# Side-chain substitutions in a minibinder against a DUF2383 domain-containing protein

The surface that the minibinder covered on its target, a DUF2383 domain-containing protein from Planctomycetota, was largely helical. Valine, leucine and isoleucine side chains formed a nonpolar patch among polar and charged residues, with a tryptophan and the terminal phenylalanine offering aromatic faces.

Target sequence: MAAKQAVQEHEAHVGETKAIANHDHDLVHELSKRIDGVWRYDQYLANAKGHDEVRDLWQELKRQDQANVDRLKDLIRKEIQAGCF

Starting binder sequence: SNKVDAEFFKAILLVVLPISGVQSKEARDDIGKSTKKYEKKGKLTVEEAKEFFKKNVAKYVPEEKQERILEAIEELAKNGSLQEIFKIAFEN

Co-folded model of the target and the binder:
Amino acid sequence: MAAKQAVQEHEAHVGETKAIANHDHDLVHELSKRIDGVWRYDQYLANAKGHDEVRDLWQELKRQDQANVDRLKDLIRKEIQAGCF
Amino acid sequence: SNKVDAEFFKAILLVVLPISGVQSKEARDDIGKSTKKYEKKGKLTVEEAKEFFKKNVAKYVPEEKQERILEAIEELAKNGSLQEIFKIAFEN
């Protein structure tokens, strides 16, 4: 109750994208993009057969995005627990 | 009046599944294909968002969470709250 009313009072959240705090919107979109990237690098690796240095880059970027996903999930969980999301 | 931005709703669903432990390229592909017709509209009514969930997403979600997510979609459309849908996603 308080979080919904506070959101309404602070940032005019009314169920529209522009009404949701830019901060919350950014977290969701960024996590969505990092998750997509983890899957996309598997395709890039399949396409780069025989290109060892390029494959090394795709593997490194995949590892980085996996870590980004984990951290973004943790931050969203904390936002939910604090009633801020 | 109570509507949800279609592109953002897609992003929410693509995040909710992995948070809930559902790691499936198939689910991602299904959501991506199914949202194309709604992305041109820009907004979804509550009923359109619920129908999209039931048709394209619910099969990847434990049955007991499905009804709760449908109610959370109402809260999302009504007041922009991400609280309930993400609480459900983080439950084991």

In the starting complex, binder helix 1 laid Phe8, Val15, Pro18 and Ile19 against the target. Binder helix 2 reached target Asp36 and Trp39, while binder helix 5 covered a patch including target Ile76, Ile80 and Phe85.

Structures and outcomes were computed rather than measured, each outcome reflecting how a prediction rated the modelled interface. Every mutant was made from, and compared with, the best design up to that point, called the parent sequence.

## F8M

The F8M mutant scored far below the parent sequence. In binder helix 1, Phe8 had rested against target Ile20, His25, Val28 and His29. With methionine, the binder could not be placed reliably, suggesting that a flexible chain was a poor stand-in for the flat ring.

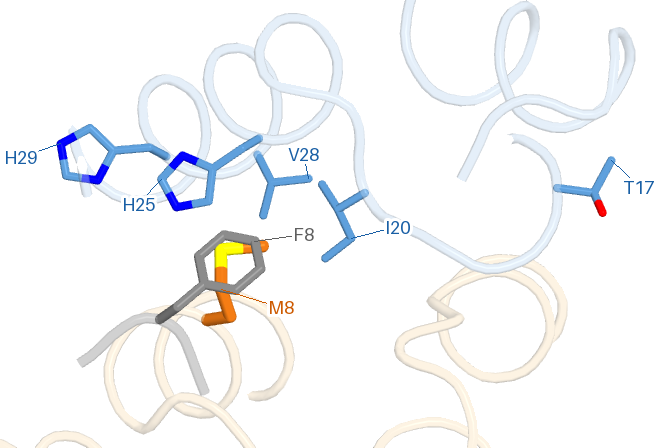
F8M near target Thr17, Ile20, His25, Val28 and His29, with the old side chain gray, the new one orange and target residues blue. Here and below, any dashes link polar atoms that lie close in one sampled model; the text counts only contacts that most of the models share.

## F8N

Asparagine at the same position, F8N, scored below the parent sequence. The binding geometry was again uncertain. A small polar amide probably could not supply the broad surface that phenylalanine had offered to the target's histidines and aliphatic side chains.

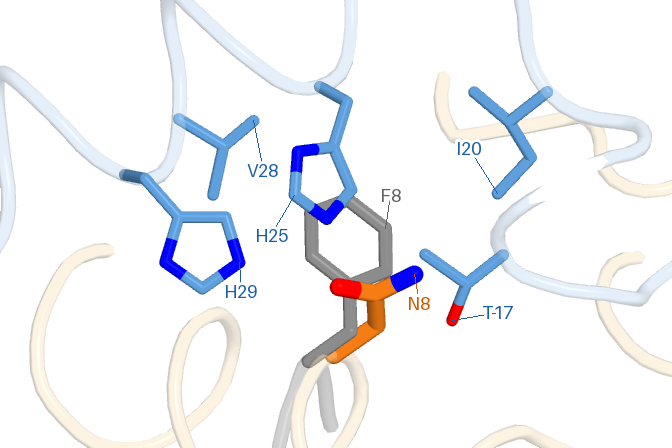
F8N, superimposed on the parent's pose, with target Thr17, Ile20, His25, Val28 and His29.

## K3Y

With K3Y, the design scored below the parent sequence. Lys3, in a strand near the binder's amino terminus, had made no consistent contact with the target, and the mutant had no dependable placement. The contacts did not explain the loss.

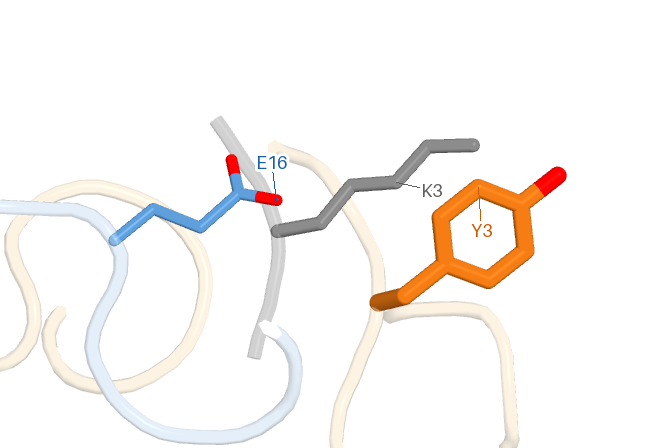
K3Y with target Glu16.

## R28I

The R28I substitution scored below the parent sequence. Arg28 in binder helix 2 had formed a salt bridge with target Asp36 and leaned on target Trp39. The mutant's position on the target was unresolved, so the cause remained open, although β-branched isoleucine may have fitted this helical site poorly.

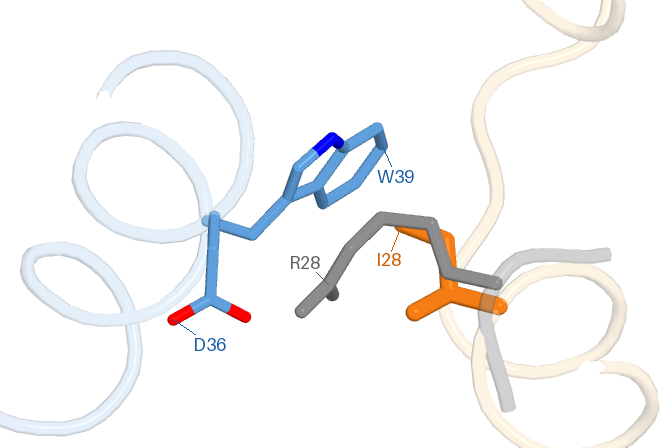
R28I, overlaid on the parent's pose, beside target Asp36 and Trp39.

## S24L

S24L, in a binder loop, scored far below the parent sequence. The serine had only grazed target Trp39, and no trustworthy arrangement emerged with leucine. So slight a contact could hardly account for the drop; perhaps the loop needed a small or polar residue to keep its shape.

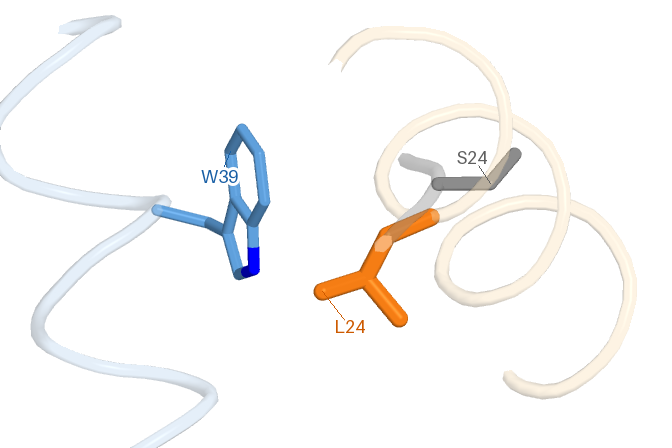
S24L near target Trp39.

## P18F

The P18F mutant scored above the parent sequence and replaced it. Pro18 in binder helix 1 had touched only target Ile35, whereas phenylalanine also reached target Val69. Binder Leu14 gained contacts with target Ser32 and Ile35, although binder Ile19 lost target Lys73 and binder Phe86 lost target Ile76. Longer reach may have helped, as may the removal of proline, which lacks the amide hydrogen used in helical hydrogen bonding.

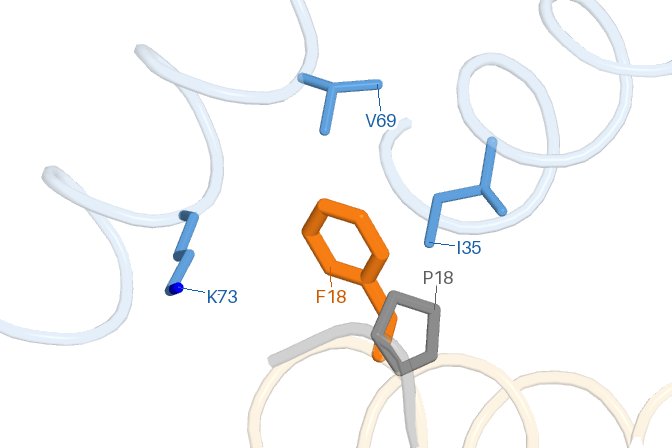
P18F among target Ile35, Val69 and Lys73.

## Q23V

Q23V scored above the parent sequence and was carried forward. Valine in this binder loop merely brushed target Trp39, as glutamine had. Elsewhere, binder Leu14 reached that tryptophan and binder Ile19 regained target Lys73, so the benefit may have come indirectly, through the seating of helix 1.

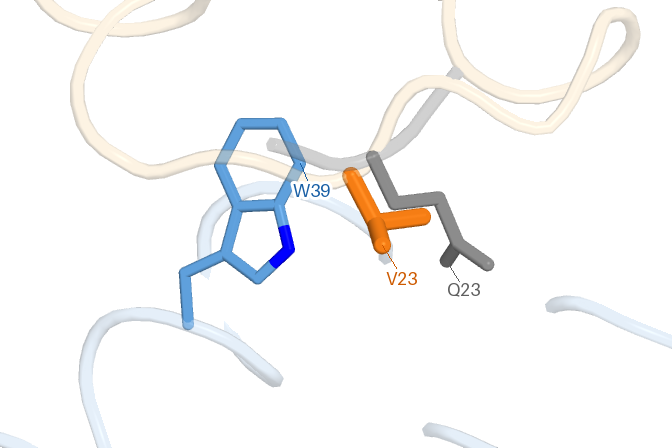
Q23V beside target Trp39.

## K3T, L14F and F18L

Together, K3T, L14F and F18L scored below the parent sequence. Binder Thr3, like the lysine, had no lasting contact, and binder Phe14 kept leucine's partners, target Ser32, Ile35 and Trp39. Binder Leu18 added target Leu31 and Lys73 to Ile35 and Val69.

Binder Val23 settled against target Trp39, but binder Ile19 and Phe90 both lost target Lys73. Contacts had been redistributed, and no single substitution could be held responsible.

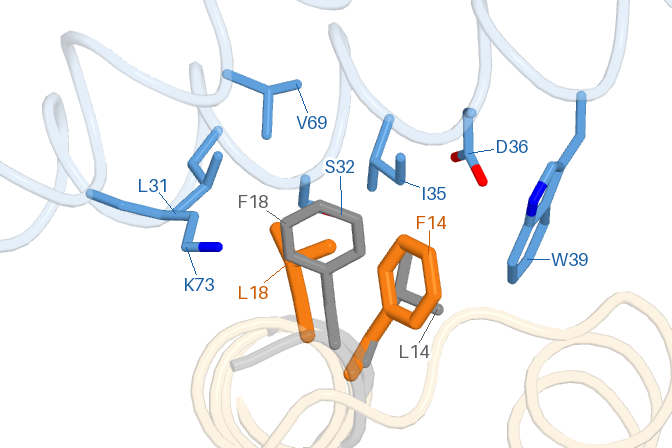
L14F and F18L with target Leu31, Ser32, Ile35, Asp36, Trp39, Val69 and Lys73.

## A77T

The A77T mutant scored about level with the parent sequence and was not kept. Neither residue at this site in binder helix 4 engaged the target consistently. A new hydrogen bond between the backbones of binder Gln83 and target Phe85 brought no evident advantage.

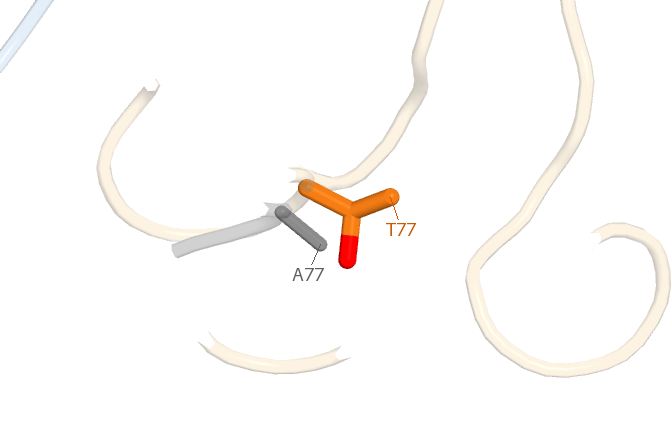
A77T, with no target residue near enough to be drawn.

## F86V

F86V scored below the parent sequence. Phe86 in binder helix 5 had spanned target Val28, Ile80 and Phe85; valine reached only the last two. The binder shifted, bringing its Leu82 onto target Asp24 and Val28 and its Phe18 onto target Lys73, while its Gln83 lost both packing and a hydrogen bond with target Ile80. The large ring had probably helped to position helix 5.

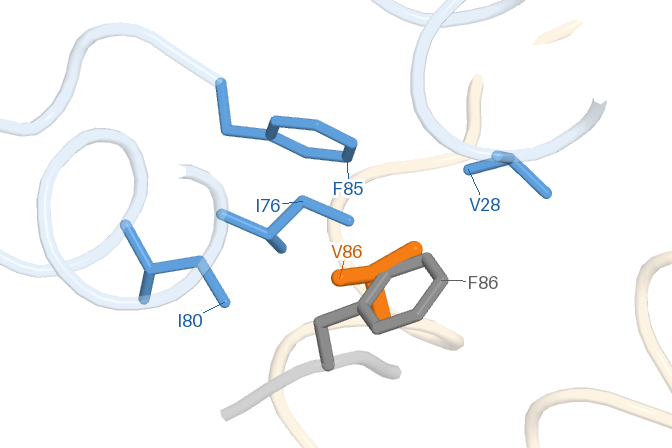
F86V with target Val28, Ile76, Ile80 and Phe85.

## F8L

Carrying F8L, the binder scored below the parent sequence. Of phenylalanine's partners, target Ile20, His25 and Val28, leucine retained only His25. New contacts from binder Leu82 to target Asp24 and from binder Gln83 to the backbone of target Phe85 did not compensate. Alongside methionine and asparagine, this result suggested that position 8 needed the ring's size and shape, beyond hydrophobicity alone.

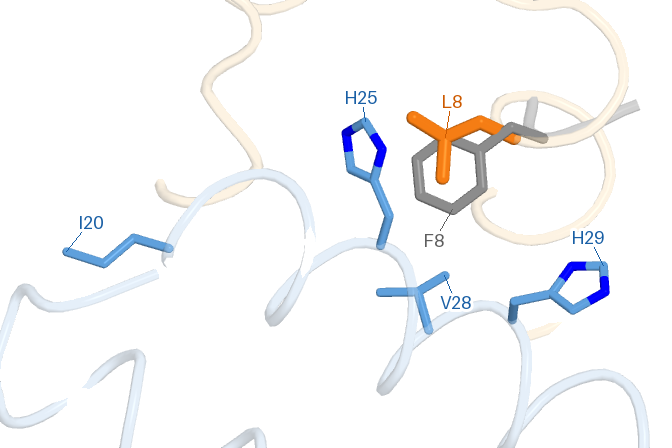
F8L with target Ile20, His25, Val28 and His29.

## L14I and F18L

The pair L14I and F18L scored far below the parent sequence. Binder Ile14 kept target Ser32 and Ile35 but lost Trp39, and binder Val15 parted from target Ser32. Binder Leu18 again touched target Leu31, Ile35, Val69 and Lys73. Both mutants containing Leu18 had fared poorly despite its added partners, but neither isolated it, and these modest changes did not explain the size of the fall.

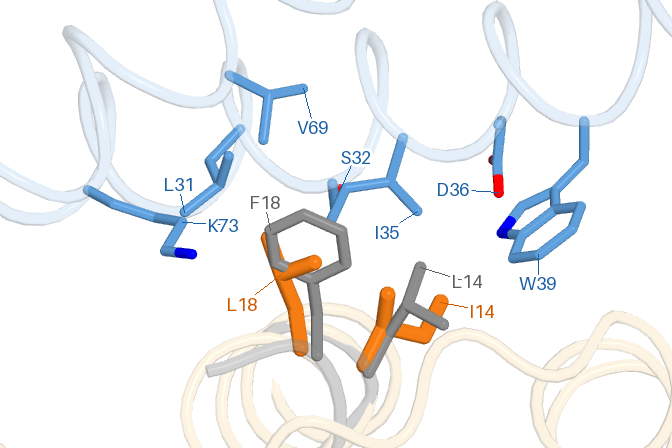
L14I and F18L among target Leu31, Ser32, Ile35, Asp36, Trp39, Val69 and Lys73.

## A11D, F18E and K25L

The combination of A11D, F18E and K25L scored above the parent sequence, and all three were retained. Binder Ala11 had scarcely met target Val28 and Ser32, whereas aspartate lay against target His29 and Ser32 and hydrogen-bonded to both. Binder Glu18 preserved the packing against target Ile35 and Val69 and added packing and a salt bridge with target Lys73, despite the like charge of target Asp70 nearby.

In binder helix 2, Leu25 rested on target Trp39, where the parent's lysine had made no stable contact. Binder Lys87 gained target Ile80, while binder Leu14 lost target Ser32, Ile35 and Trp39. Each new side chain plausibly complemented its surroundings, but their contributions could not be separated.

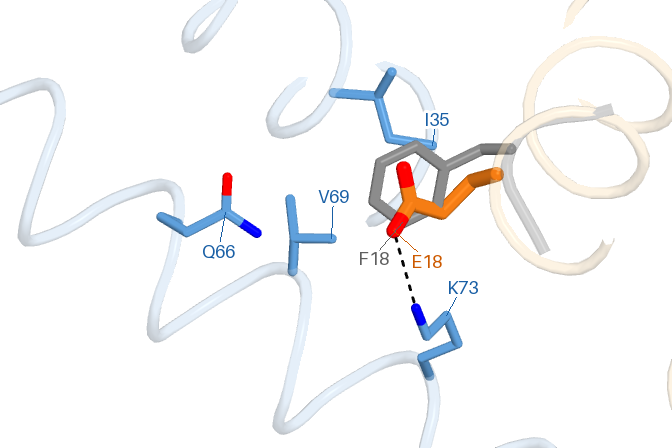
F18E with target Ile35, Gln66, Val69 and Lys73.

## E18D and L76I

E18D with L76I scored below the parent sequence. Binder Asp18 kept the salt bridge to target Lys73 and the contact with Ile35, but no longer packed against Val69 or Lys73. In binder helix 4, position 76 gave up a marginal contact with target Ile20. Binder Asp11 also lost packing against target His29, while binder Val15, Gln83 and Phe86 gained contacts. Glutamate's extra methylene may have mattered, though the second substitution left this uncertain.

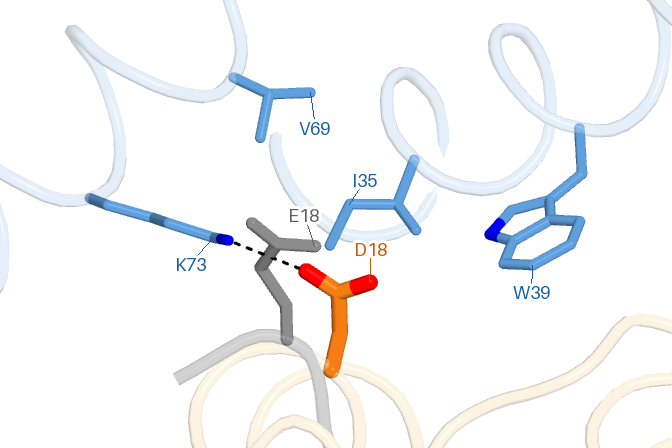
E18D with target Ile35, Trp39, Val69 and Lys73.

## E18S, R28K and K87G

The mutant bearing E18S, R28K and K87G scored below the parent sequence. Binder Ser18 still touched target Ile35, but lost Val69 and exchanged the salt bridge to Lys73 for hydrogen bonds. Binder Lys28 preserved arginine's interactions with target Asp36 and Trp39, and binder Gly87 hardly reached target Ile80. Either the shorter, uncharged residue 18 or a flexible glycine in helix 5 could have contributed.

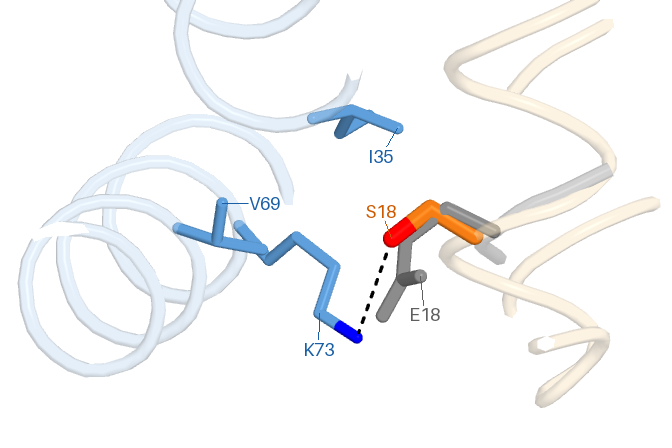
E18S beside target Ile35, Val69 and Lys73.

## S20L and R28L

S20L and R28L together scored above the parent sequence and were carried forward. Position 20 in binder helix 1 made no persistent target contact before or after. Binder Leu28 stayed against target Trp39 but gave up the salt bridge to Asp36, which was evidently dispensable in this background.

Binder Leu14 recovered target Ser32 and Ile35, binder Val23 gained target Ile35, and binder Lys87 lost target Ile80. Leucine suits helices better than isoleucine, which might explain the contrast with R28I, but S20L and the different parent prevented a direct comparison.

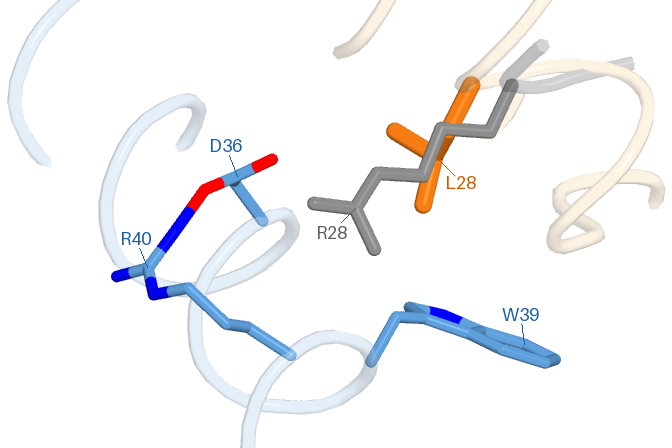
R28L near target Asp36, Trp39 and Arg40.

## E75D and F86Y

With E75D and F86Y, the design scored about the same as the parent sequence, which stayed in place. Position 75 in binder helix 4 had no regular target partner in either form. Binder Tyr86 retained target Val28, Ile80 and Phe85 but lost Ile76, suggesting that another aromatic ring could do most of phenylalanine's work.

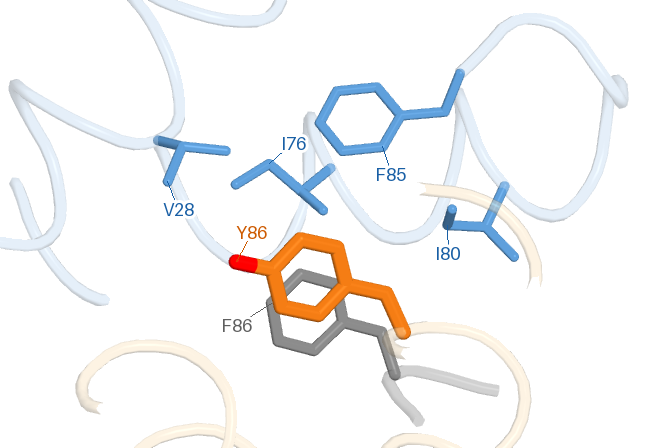
F86Y among target Val28, Ile76, Ile80 and Phe85.

## L14V and E75D

L14V combined with E75D scored roughly on a par with the parent sequence, and neither was adopted. Binder Val14 met target Ser32 and Ile35 just as leucine had, while binder Asp75 again found no steady partner. The smaller aliphatic side chain appeared sufficient here.

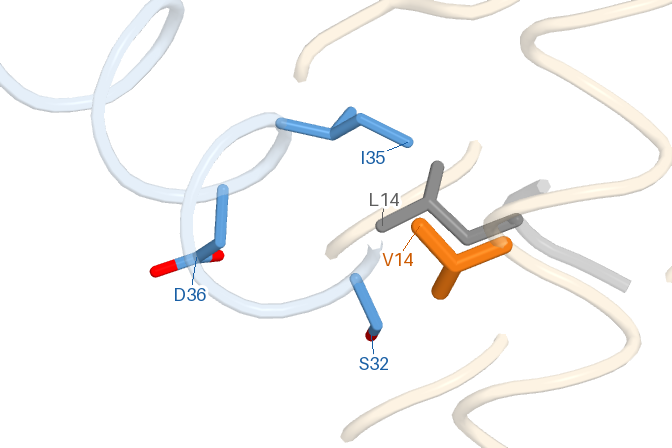
L14V with target Ser32, Ile35 and Asp36.

## The final design and its recognition of the target

The best design overall was the mutant that introduced S20L and R28L. It scored far above the starting binder, had a confidently predicted interface, and differed from the start by A11D, P18E, S20L, Q23V, K25L and R28L.

Final binder sequence: SNKVDAEFFKDILLVVLEILGVVSLEALDDIGKSTKKYEKKGKLTVEEAKEFFKKNVAKYVPEEKQERILEAIEELAKNGSLQEIFKIAFEN

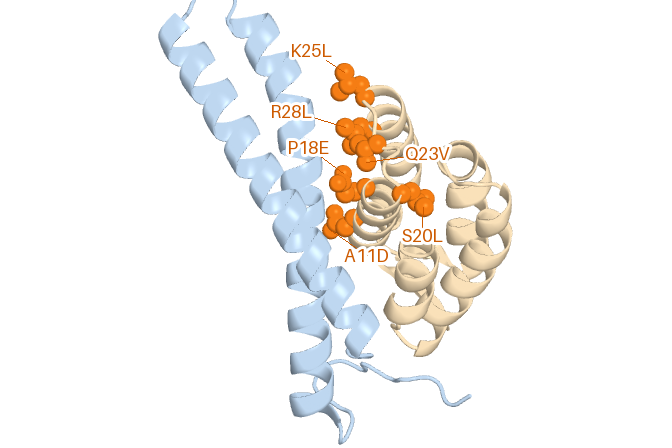
The whole final complex, with the target pale blue, the binder pale orange and side chains that differ from the start as orange spheres.

The predictions favored aromatic rings at two binder positions: phenylalanine at 8, against target His25 and Val28, and phenylalanine or tyrosine at 86, against target Val28, Ile80 and Phe85. Binder Val15, Ile19, Leu82 and Phe90 extended this nonpolar contact but were never varied. Aliphatic residues at binder positions 23, 25 and 28 gathered around target Trp39, and leucine or valine served at position 14.

The favored polar residues had specific partners. Binder Asp11 hydrogen-bonded to target His29 and Ser32, and binder Glu18 was long enough both to cover target Ile35 and Val69 and to pair with Lys73. These residues, like the leucines at 20, 25 and 28, were supported only in combination.

The predictions argued against nonaromatic replacements at binder positions 8 and 86, and against tyrosine at 3, leucine at 24 and isoleucine at 28 in the starting background. At position 18, they favored replacing proline and disfavored the combinations that put leucine, aspartate or serine there.